Reading a modelled nanobody interface, one variant at a time

Target, a thioesterase domain-containing protein from Teratosphaeriaceae: MSAAKGYRPPAGFLDLSPEDRIRMTLTNGGDSHFYSRFLKQCKLESVKSLGPKSTTVTFRCKADPYYSNFSGNLHGGMQSAIFDMLTSIAMQAIGKKDFWVNGGVSRVLNVSYLRPAPEGIEMLVECEVVHMGKTLALLQGRMKRADDGAIISTCEHNKVAVPAKPGFKL
Starting binder, a nanobody: QVQLVESGGGLVQAGGSLRLSCAASGFTFRILLMAWYRQAPGKEREWVAAIRTSDGATKYADSVKGRFTISRDNAKNTVYLQMNSLKPEDTAVYYCYVLANRDYWGQGTQVTVSA

Backbone model:
Amino acid sequence: MSAAKGYRPPAGFLDLSPEDRIRMTLTNGGDSHFYSRFLKQCKLESVKSLGPKSTTVTFRCKADPYYSNFSGNLHGGMQSAIFDMLTSIAMQAIGKKDFWVNGGVSRVLNVSYLRPAPEGIEMLVECEVVHMGKTLALLQGRMKRADDGAIISTCEHNKVAVPAKPGFKL
Amino acid sequence: QVQLVESGGGLVQAGGSLRLSCAASGFTFRILLMAWYRQAPGKEREWVAAIRTSDGATKYADSVKGRFTISRDNAKNTVYLQMNSLKPEDTAVYYCYVLANRDYWGQGTQVTVSA
């Protein structure tokens, strides 16, 4: 999910816990009709901080049949969209003033499809914030079957920071 | 229908106290944060105090630390601001703020502190 130009978080956003920042972002991430159906059934499984700018965020979600390919498996294009969206949301676990508040924009998203995701299964999407610098961020994702942990797909996601709109005051 | 009902504002002499209340109702999403903001004439709206519902953690603006206390009645979804040792600089419209799925703002209540 790329940040909208001119986005401002709610006034109290940075006072929330990392978990609640992510939960709120999940709730609101469906303002685009494209993602809203999928995000409604996504839940935060865990947040594990690895440092002040590094964390792992795991989401639980289902392979919604609406997004199935002709073989009854979660479409590869939708797997890429899920990675784009959920790895970007994971950045909200790192709450710092004027630091990636609008989520930046995607520059590169590489996805490797390793196993089918049969429609209807529960999945875990593990999102790692590997690095968040001033201008560049590296995110990684692993999509797994929730029952046995088998890896469905993986991603590497490179993002570029987008400055806040100049001169805008609340 | 979401409602924020503020009360407790008024006129008070410097050194006095007031207690603001804000009752929140009609929320279908979990309330994550409750806070007070204020706006003096000709100035930008500024944050005063916040309480996080997940753990009850509080934060205060430097200008009010030690004088103001934010608290919450979890059963009533009501947030309070106890304002002690009031100064003329505290004169402002005080706004209740609730963060749930998005931010919600009260209509404001006037606090006037006379010298």

Both chains are numbered sequentially from the first residue shown, so the binder's numbers follow no antibody scheme. The structures and binding effects discussed here are all computed predictions, not laboratory measurements.

The site on the target combines helix residues F13, D15, D20, R23, M24 and T27 with loop residues P10, A11, G12, L16, G29 and G30, plus F168, K169 and L170 near the C-terminus. It is a mostly greasy surface with a few charges. In the starting model, binder CDR1 lies along the helices: F29 meets target T27, L32 meets L16 and D20, L33 meets G12 and D15, and R30 forms a salt bridge with D20 despite the like charge of nearby R23. In CDR2, K59 pairs with target D15, and R52 hydrogen-bonds to that residue's backbone. In CDR3, Y97 sits on A11 and G12, while L99 reaches P10, G12, L16 and M24. Each variant below is compared with the working design, meaning the best design so far.

The first variant carries one CDR1 mutation, L32R. For the binder in complex with the target, it is predicted to be a strongly affinity-reducing change, so the starting design stays in place. L32 rests against target L16 and D20. With arginine there, the model finds no reliable placement for the side chain. A likely reason is that a charged group is a poor substitute for a greasy one beside L16, even with acidic D20 close by.

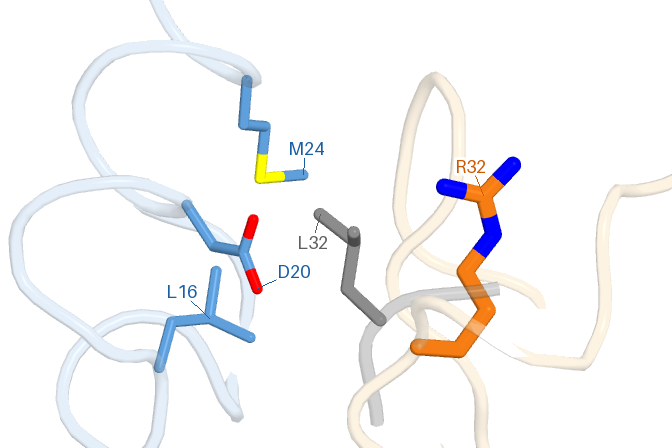
L32R in CDR1, with the old side chain gray, the new one orange and target residues L16, D20 and M24 blue, the variant being laid onto the earlier design's pose. In every panel, a dashed line is a polar contact in that particular model; the discussion ignores those that don't recur across predictions.

The next variant combines F29Y and L32F in CDR1, S54A in CDR2 and D103Q in CDR3. Modelled in complex with the target, it is seemingly a much stronger binder, and it becomes the working design. F32 still meets target L16 and D20 and now also reaches R23 and M24. Y29 keeps T27, Q103 keeps P10, and A54 only grazes D20, as S54 did. Elsewhere, L33 gains L16, while Y97 loses its contacts with G12 and N101 loses a backbone hydrogen bond to N28. The larger aromatic ring at 32 may contribute, but the four mutations came together and the gain can't be assigned to any one of them.

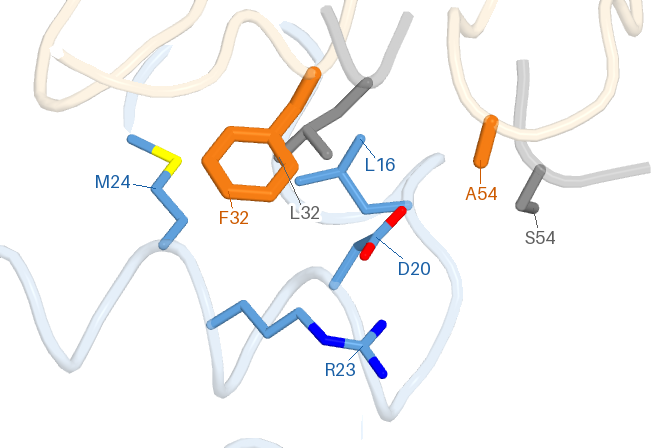
L32F and S54A, shown with target residues L16, D20, R23 and M24.

A100F enlarges a small CDR3 side chain. In simulations of the complex with the target, this variant binds less favorably than the working design, which is kept. A100 makes only marginal contact with target M24, and F100 does no better. The model even adds a Y29 hydrogen bond to T27 and contact between N101 and T27, so the contacts don't explain the loss.

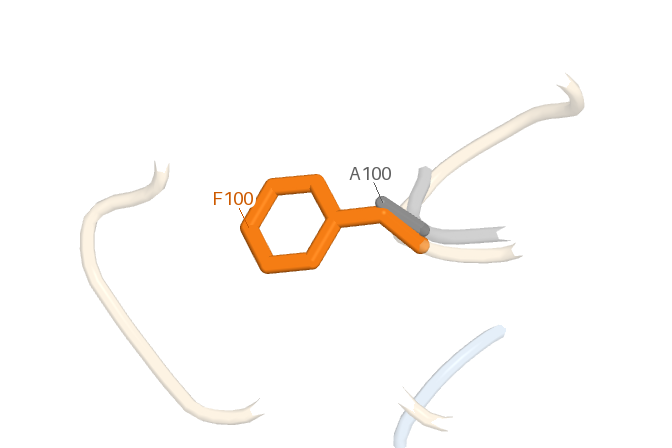
A100F in CDR3, where no target residue is close enough to be drawn.

R102Y, also in CDR3, exchanges a positive charge for an aromatic ring. Grafting it onto the working design is predicted to loosen the grip on the target, and it is not carried forward. R102 has only a light touch on target M24, and Y102 has no lasting contact at all. Losing so slight a contact may matter a little, but it hardly accounts for the result.

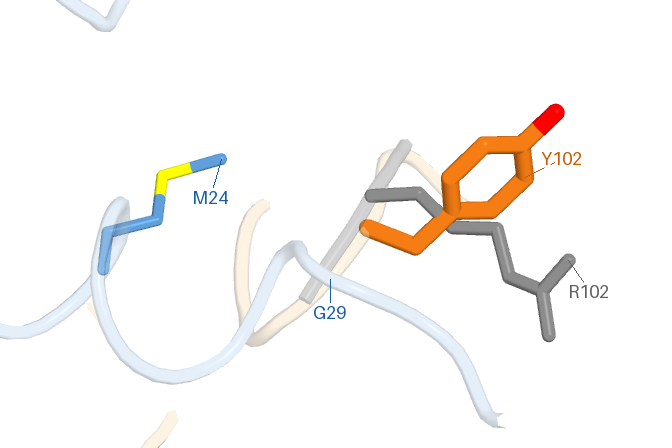
R102Y in CDR3, shown with target residues M24 and G29.

Q103L replaces a polar CDR3 side chain with a greasy one of similar size. The variant's predicted affinity probably sinks far below that of the working design, which stands. Q103 lies against target P10, a contact one might expect leucine to keep, yet the model can't place L103 with confidence. With no trustworthy pose, the cause remains open.

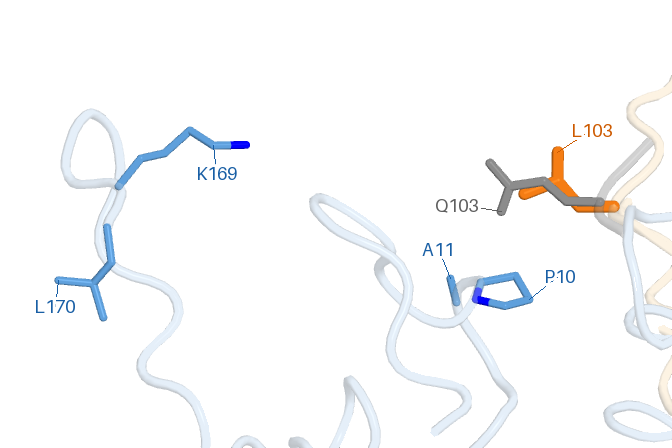
Q103L in CDR3, shown with target residues P10, A11, K169 and L170.

Q103A trims the same side chain almost to nothing. For the binder in complex with the target, it is predicted to be an affinity-neutral change, and the working design keeps Q103. A103 only brushes target P10, where Q103 had fuller contact. The glutamine's contact therefore seems to be worth little.

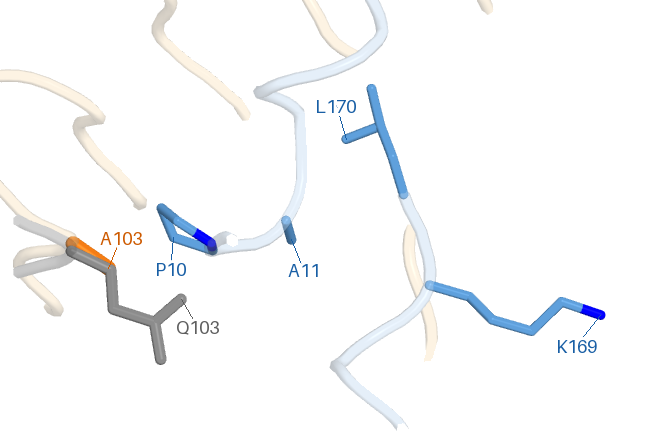
Q103A in CDR3, shown with target residues P10, A11, K169 and L170.

The next variant joins Y29S and R30N in CDR1 with N101L and Q103L in CDR3. Modelled in complex with the target, it is seemingly a far weaker binder, and it is dropped. S29 no longer holds target T27, and N30 loses the salt bridge to D20. L101 does gain contact with R23, M24 and T27, and L103 stays on P10. The lost ring and lost charge in CDR1 plausibly outweigh those gains, though Q103L alone was already predicted to be harmful.

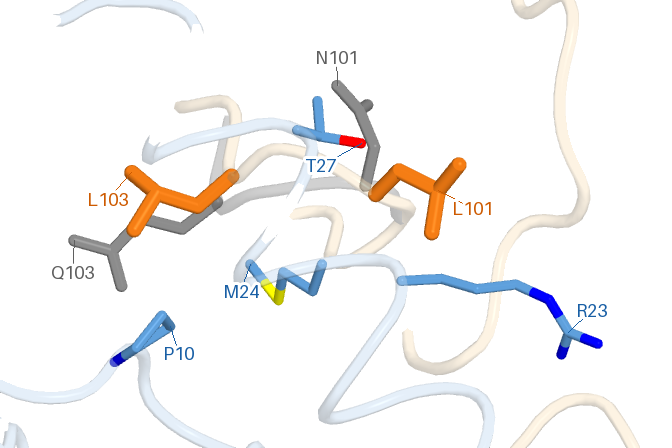
N101L and Q103L, shown with target residues P10, R23, M24 and T27, the old binder being laid onto the new pose.

Another variant carries R30K and L33V in CDR1 with Y97F and L99S in CDR3. In simulations of the complex with the target, it binds much less favorably than the working design, which remains unchanged. The positions altered had supplied the D20 salt bridge (R30), contact with G12 and L16 (L33), a hydrogen bond to the backbone of A11 (Y97), and contact with P10, G12, L16 and M24 (L99). None of the new side chains is placed reliably. Y97F removes the hydroxyl and L99S removes greasy bulk, either of which could hurt, but the variant doesn't separate them.

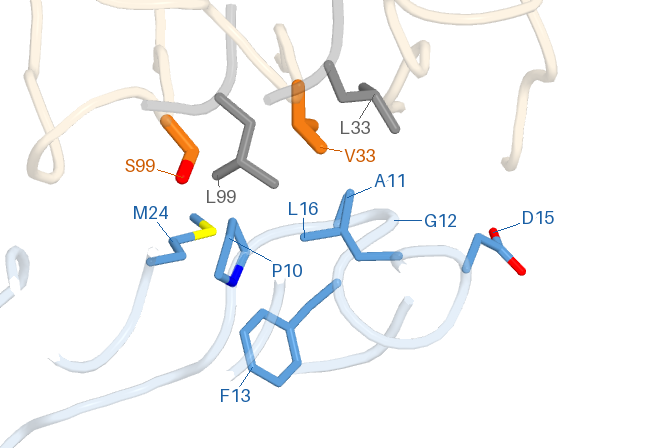
L99S and L33V, shown with target residues P10, A11, G12, F13, D15, L16 and M24.

R30Y and L33I in CDR1 are now paired with L99A and Q103M in CDR3. Grafting them onto the working design is predicted to loosen its grip on the target severely, so they are not kept. Again no new side chain has a dependable position. Loss of the positive charge at 30 and of bulk at 99 are both reasonable suspects, but they can't be told apart here.

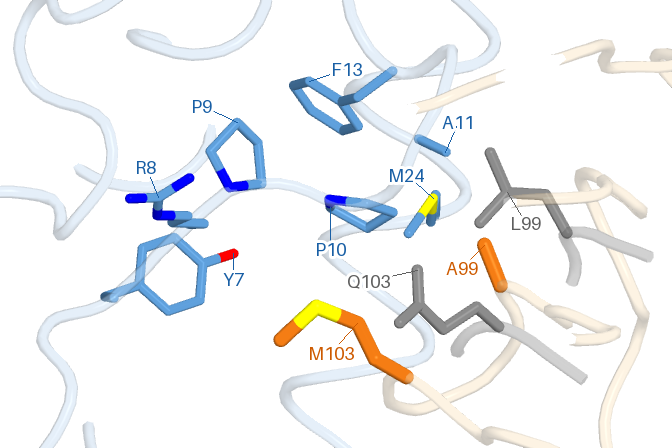
L99A and Q103M, shown with target residues Y7, R8, P9, P10, A11, F13 and M24.

The following variant has F32L in CDR1, A54S and A57E in CDR2, and Q103E in CDR3. Its predicted affinity probably sinks below that of the working design, which is retained. L32 keeps target L16, D20 and M24 but loses R23. E103 stays on P10 and adds a hydrogen bond to the backbone of A11, S54 touches S17 and D20 only lightly, and E57 reaches nothing. The smaller side chain at 32 may be part of the cost, which the added hydrogen bond doesn't repay.

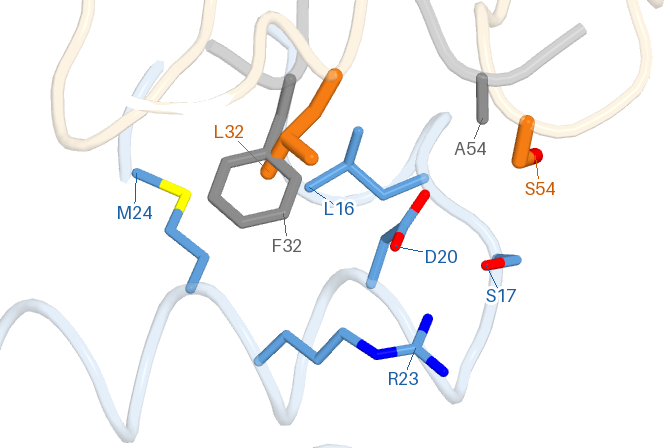
F32L and A54S, shown with target residues L16, S17, D20, R23 and M24.

N101Q lengthens a CDR3 side chain while keeping its amide. For the binder in complex with the target, it is predicted to be an affinity-enhancing change, and it joins the working design. N101 has only glancing contact with target M24, T27, G29 and G30, whereas Q101 settles firmly against T27, G29 and G30. The extra length probably lets a polar side chain cover this glycine-rich loop better.

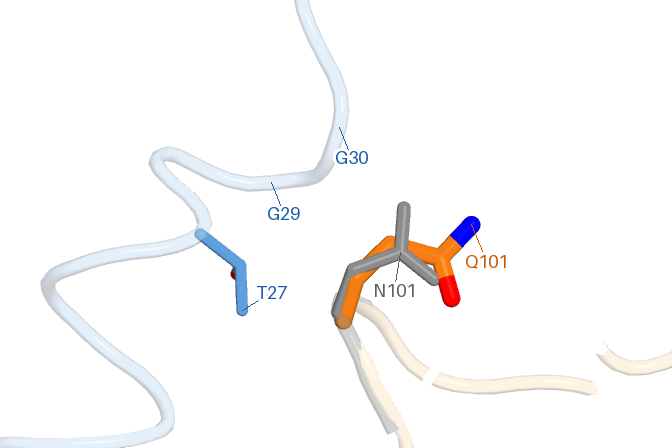
N101Q in CDR3, shown with target residues T27, G29 and G30.

The next variant combines R30K and F32L in CDR1, T53V in CDR2 and Q101N in CDR3. Modelled in complex with the target, it is seemingly a far weaker binder, and the working design is kept. K30 has no steady contact, L32 retains only target L16, and N101 returns to glancing contact. Y29 also loses G30, while position 53 touches nothing before or after. Reduced size at 32 and 101 fits the decline, but the mutations' shares are unknown.

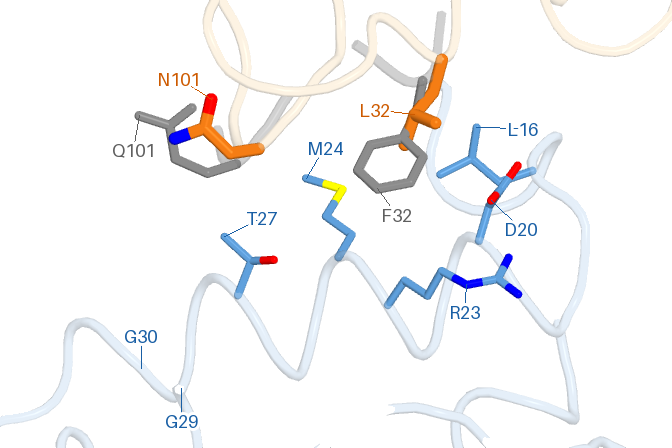
F32L and Q101N, shown with target residues L16, D20, R23, M24, T27, G29 and G30.

R30Y now appears alone in CDR1. In simulations of the complex with the target, this variant binds much less favorably than the working design, so R30 stays. The salt bridge to target D20 disappears and Y30 finds no steady partner. Y29 loses G30, and Q101 loses T27 and G30. An uncharged ring can't replace the arginine's charge pairing with D20, which is the likeliest reason.

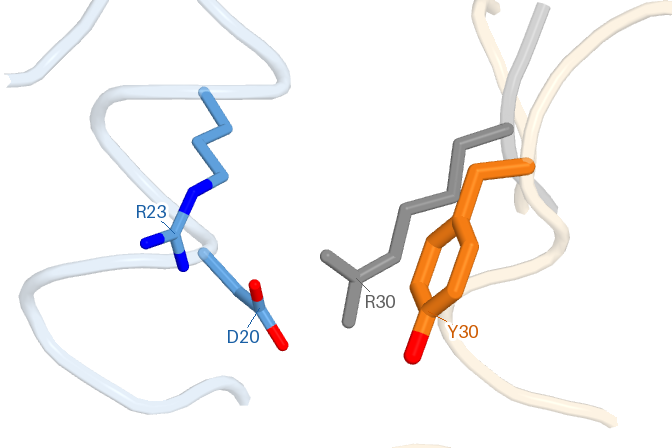
R30Y in CDR1, shown with target residues D20 and R23.

Y29I, F32E and L33D alter CDR1 together, with L99I in CDR3. Grafting them onto the working design is predicted to loosen its grip on the target drastically, and none is adopted. No replacement has a reliable placement. F32E and L33D put negative charges where greasy side chains had met L16, and F32E also sits near acidic D20, so charge is a sensible suspect.

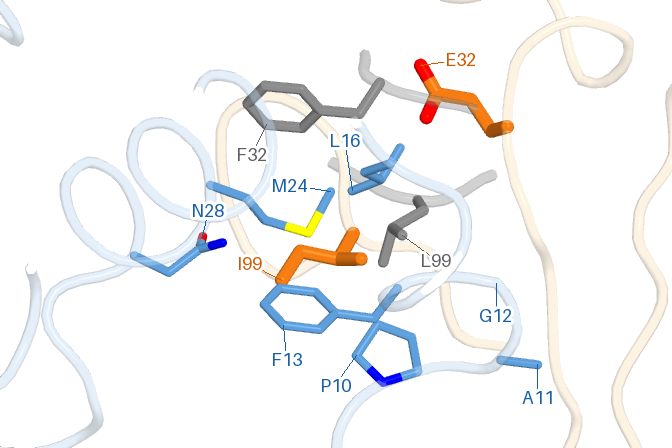
L99I and F32E, shown with target residues P10, A11, G12, F13, L16, M24 and N28.

L99M is a single CDR3 mutation from one greasy side chain to another. The variant's predicted affinity probably sinks far below that of the working design, which keeps L99. L99 touches target P10, G12 and M24, but M99 can't be placed with confidence. Methionine's longer, more flexible chain may fit this spot poorly.

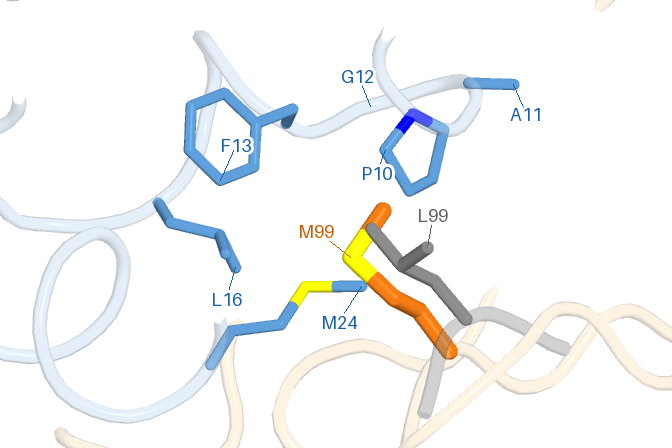
L99M in CDR3, shown with target residues P10, A11, G12, F13, L16 and M24.

Y29T shortens a CDR1 side chain and removes its ring. For the binder in complex with the target, it is predicted to be a strongly affinity-reducing change, and it is rejected. T29 still meets target T27 but loses G30, and Q101 gives up both G29 and G30. Threonine keeps a hydroxyl, so the missing aromatic bulk is the likelier problem.

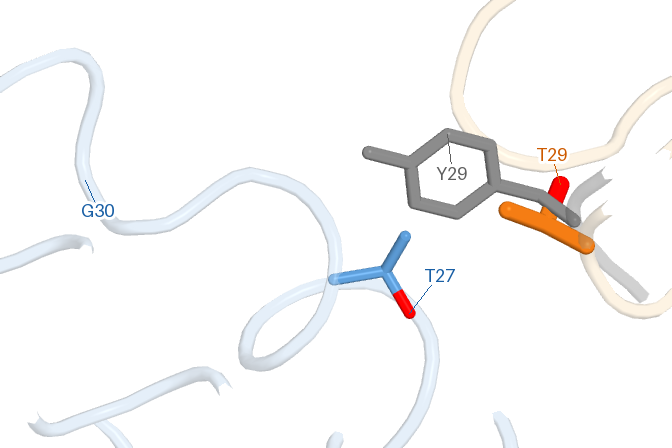
Y29T in CDR1, shown with target residues T27 and G30.

The best design overall is therefore the one carrying F29Y, L32F, S54A, N101Q and D103Q, predicted to bind far better than the starting design.

Final binder: QVQLVESGGGLVQAGGSLRLSCAASGFTYRIFLMAWYRQAPGKEREWVAAIRTADGATKYADSVKGRFTISRDNAKNTVYLQMNSLKPEDTAVYYCYVLAQRQYWGQGTQVTVSA

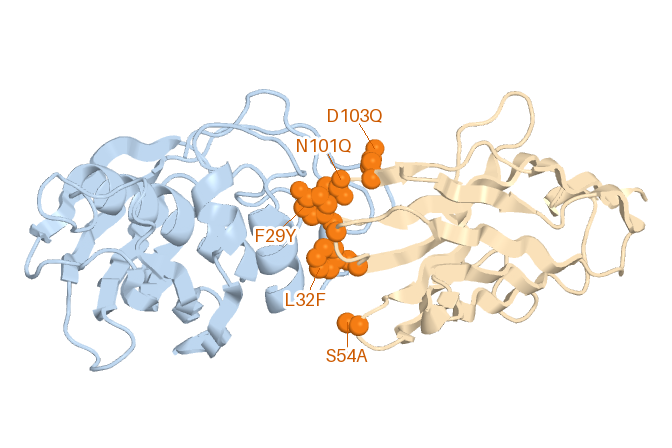
The whole final complex, with the target pale blue, the binder pale orange and the side chains that differ from the start shown as orange spheres.

What does this target want from a binder? At position 29, the predictions favor an aromatic side chain against T27 and G30. At 30 they favor arginine, facing D20; tyrosine alone is costly, and lysine appears only in losing combinations. Position 32 seems to suit a large aromatic side chain over L16, D20, R23 and M24. Arginine alone does badly there, while the evidence against leucine and glutamate comes from combined mutations. Leucine at 99 looks hard to replace, since even methionine fails alone. Leucine at 33 and tyrosine at 97 are best kept too, though their replacements were tested only in groups.

At 101, a glutamine long enough to cover T27, G29 and G30 is favored over asparagine. Position 103 is more permissive: glutamine and alanine score alike, but leucine should be avoided. Positions 100 and 102 touch little, yet both single mutations there are predicted to cost affinity, so weak contact is no proof that a residue is free to change. The overall advice is to keep the arginine facing D20, cover the greasy patch with well-fitted bulk, and avoid placing charge at 32.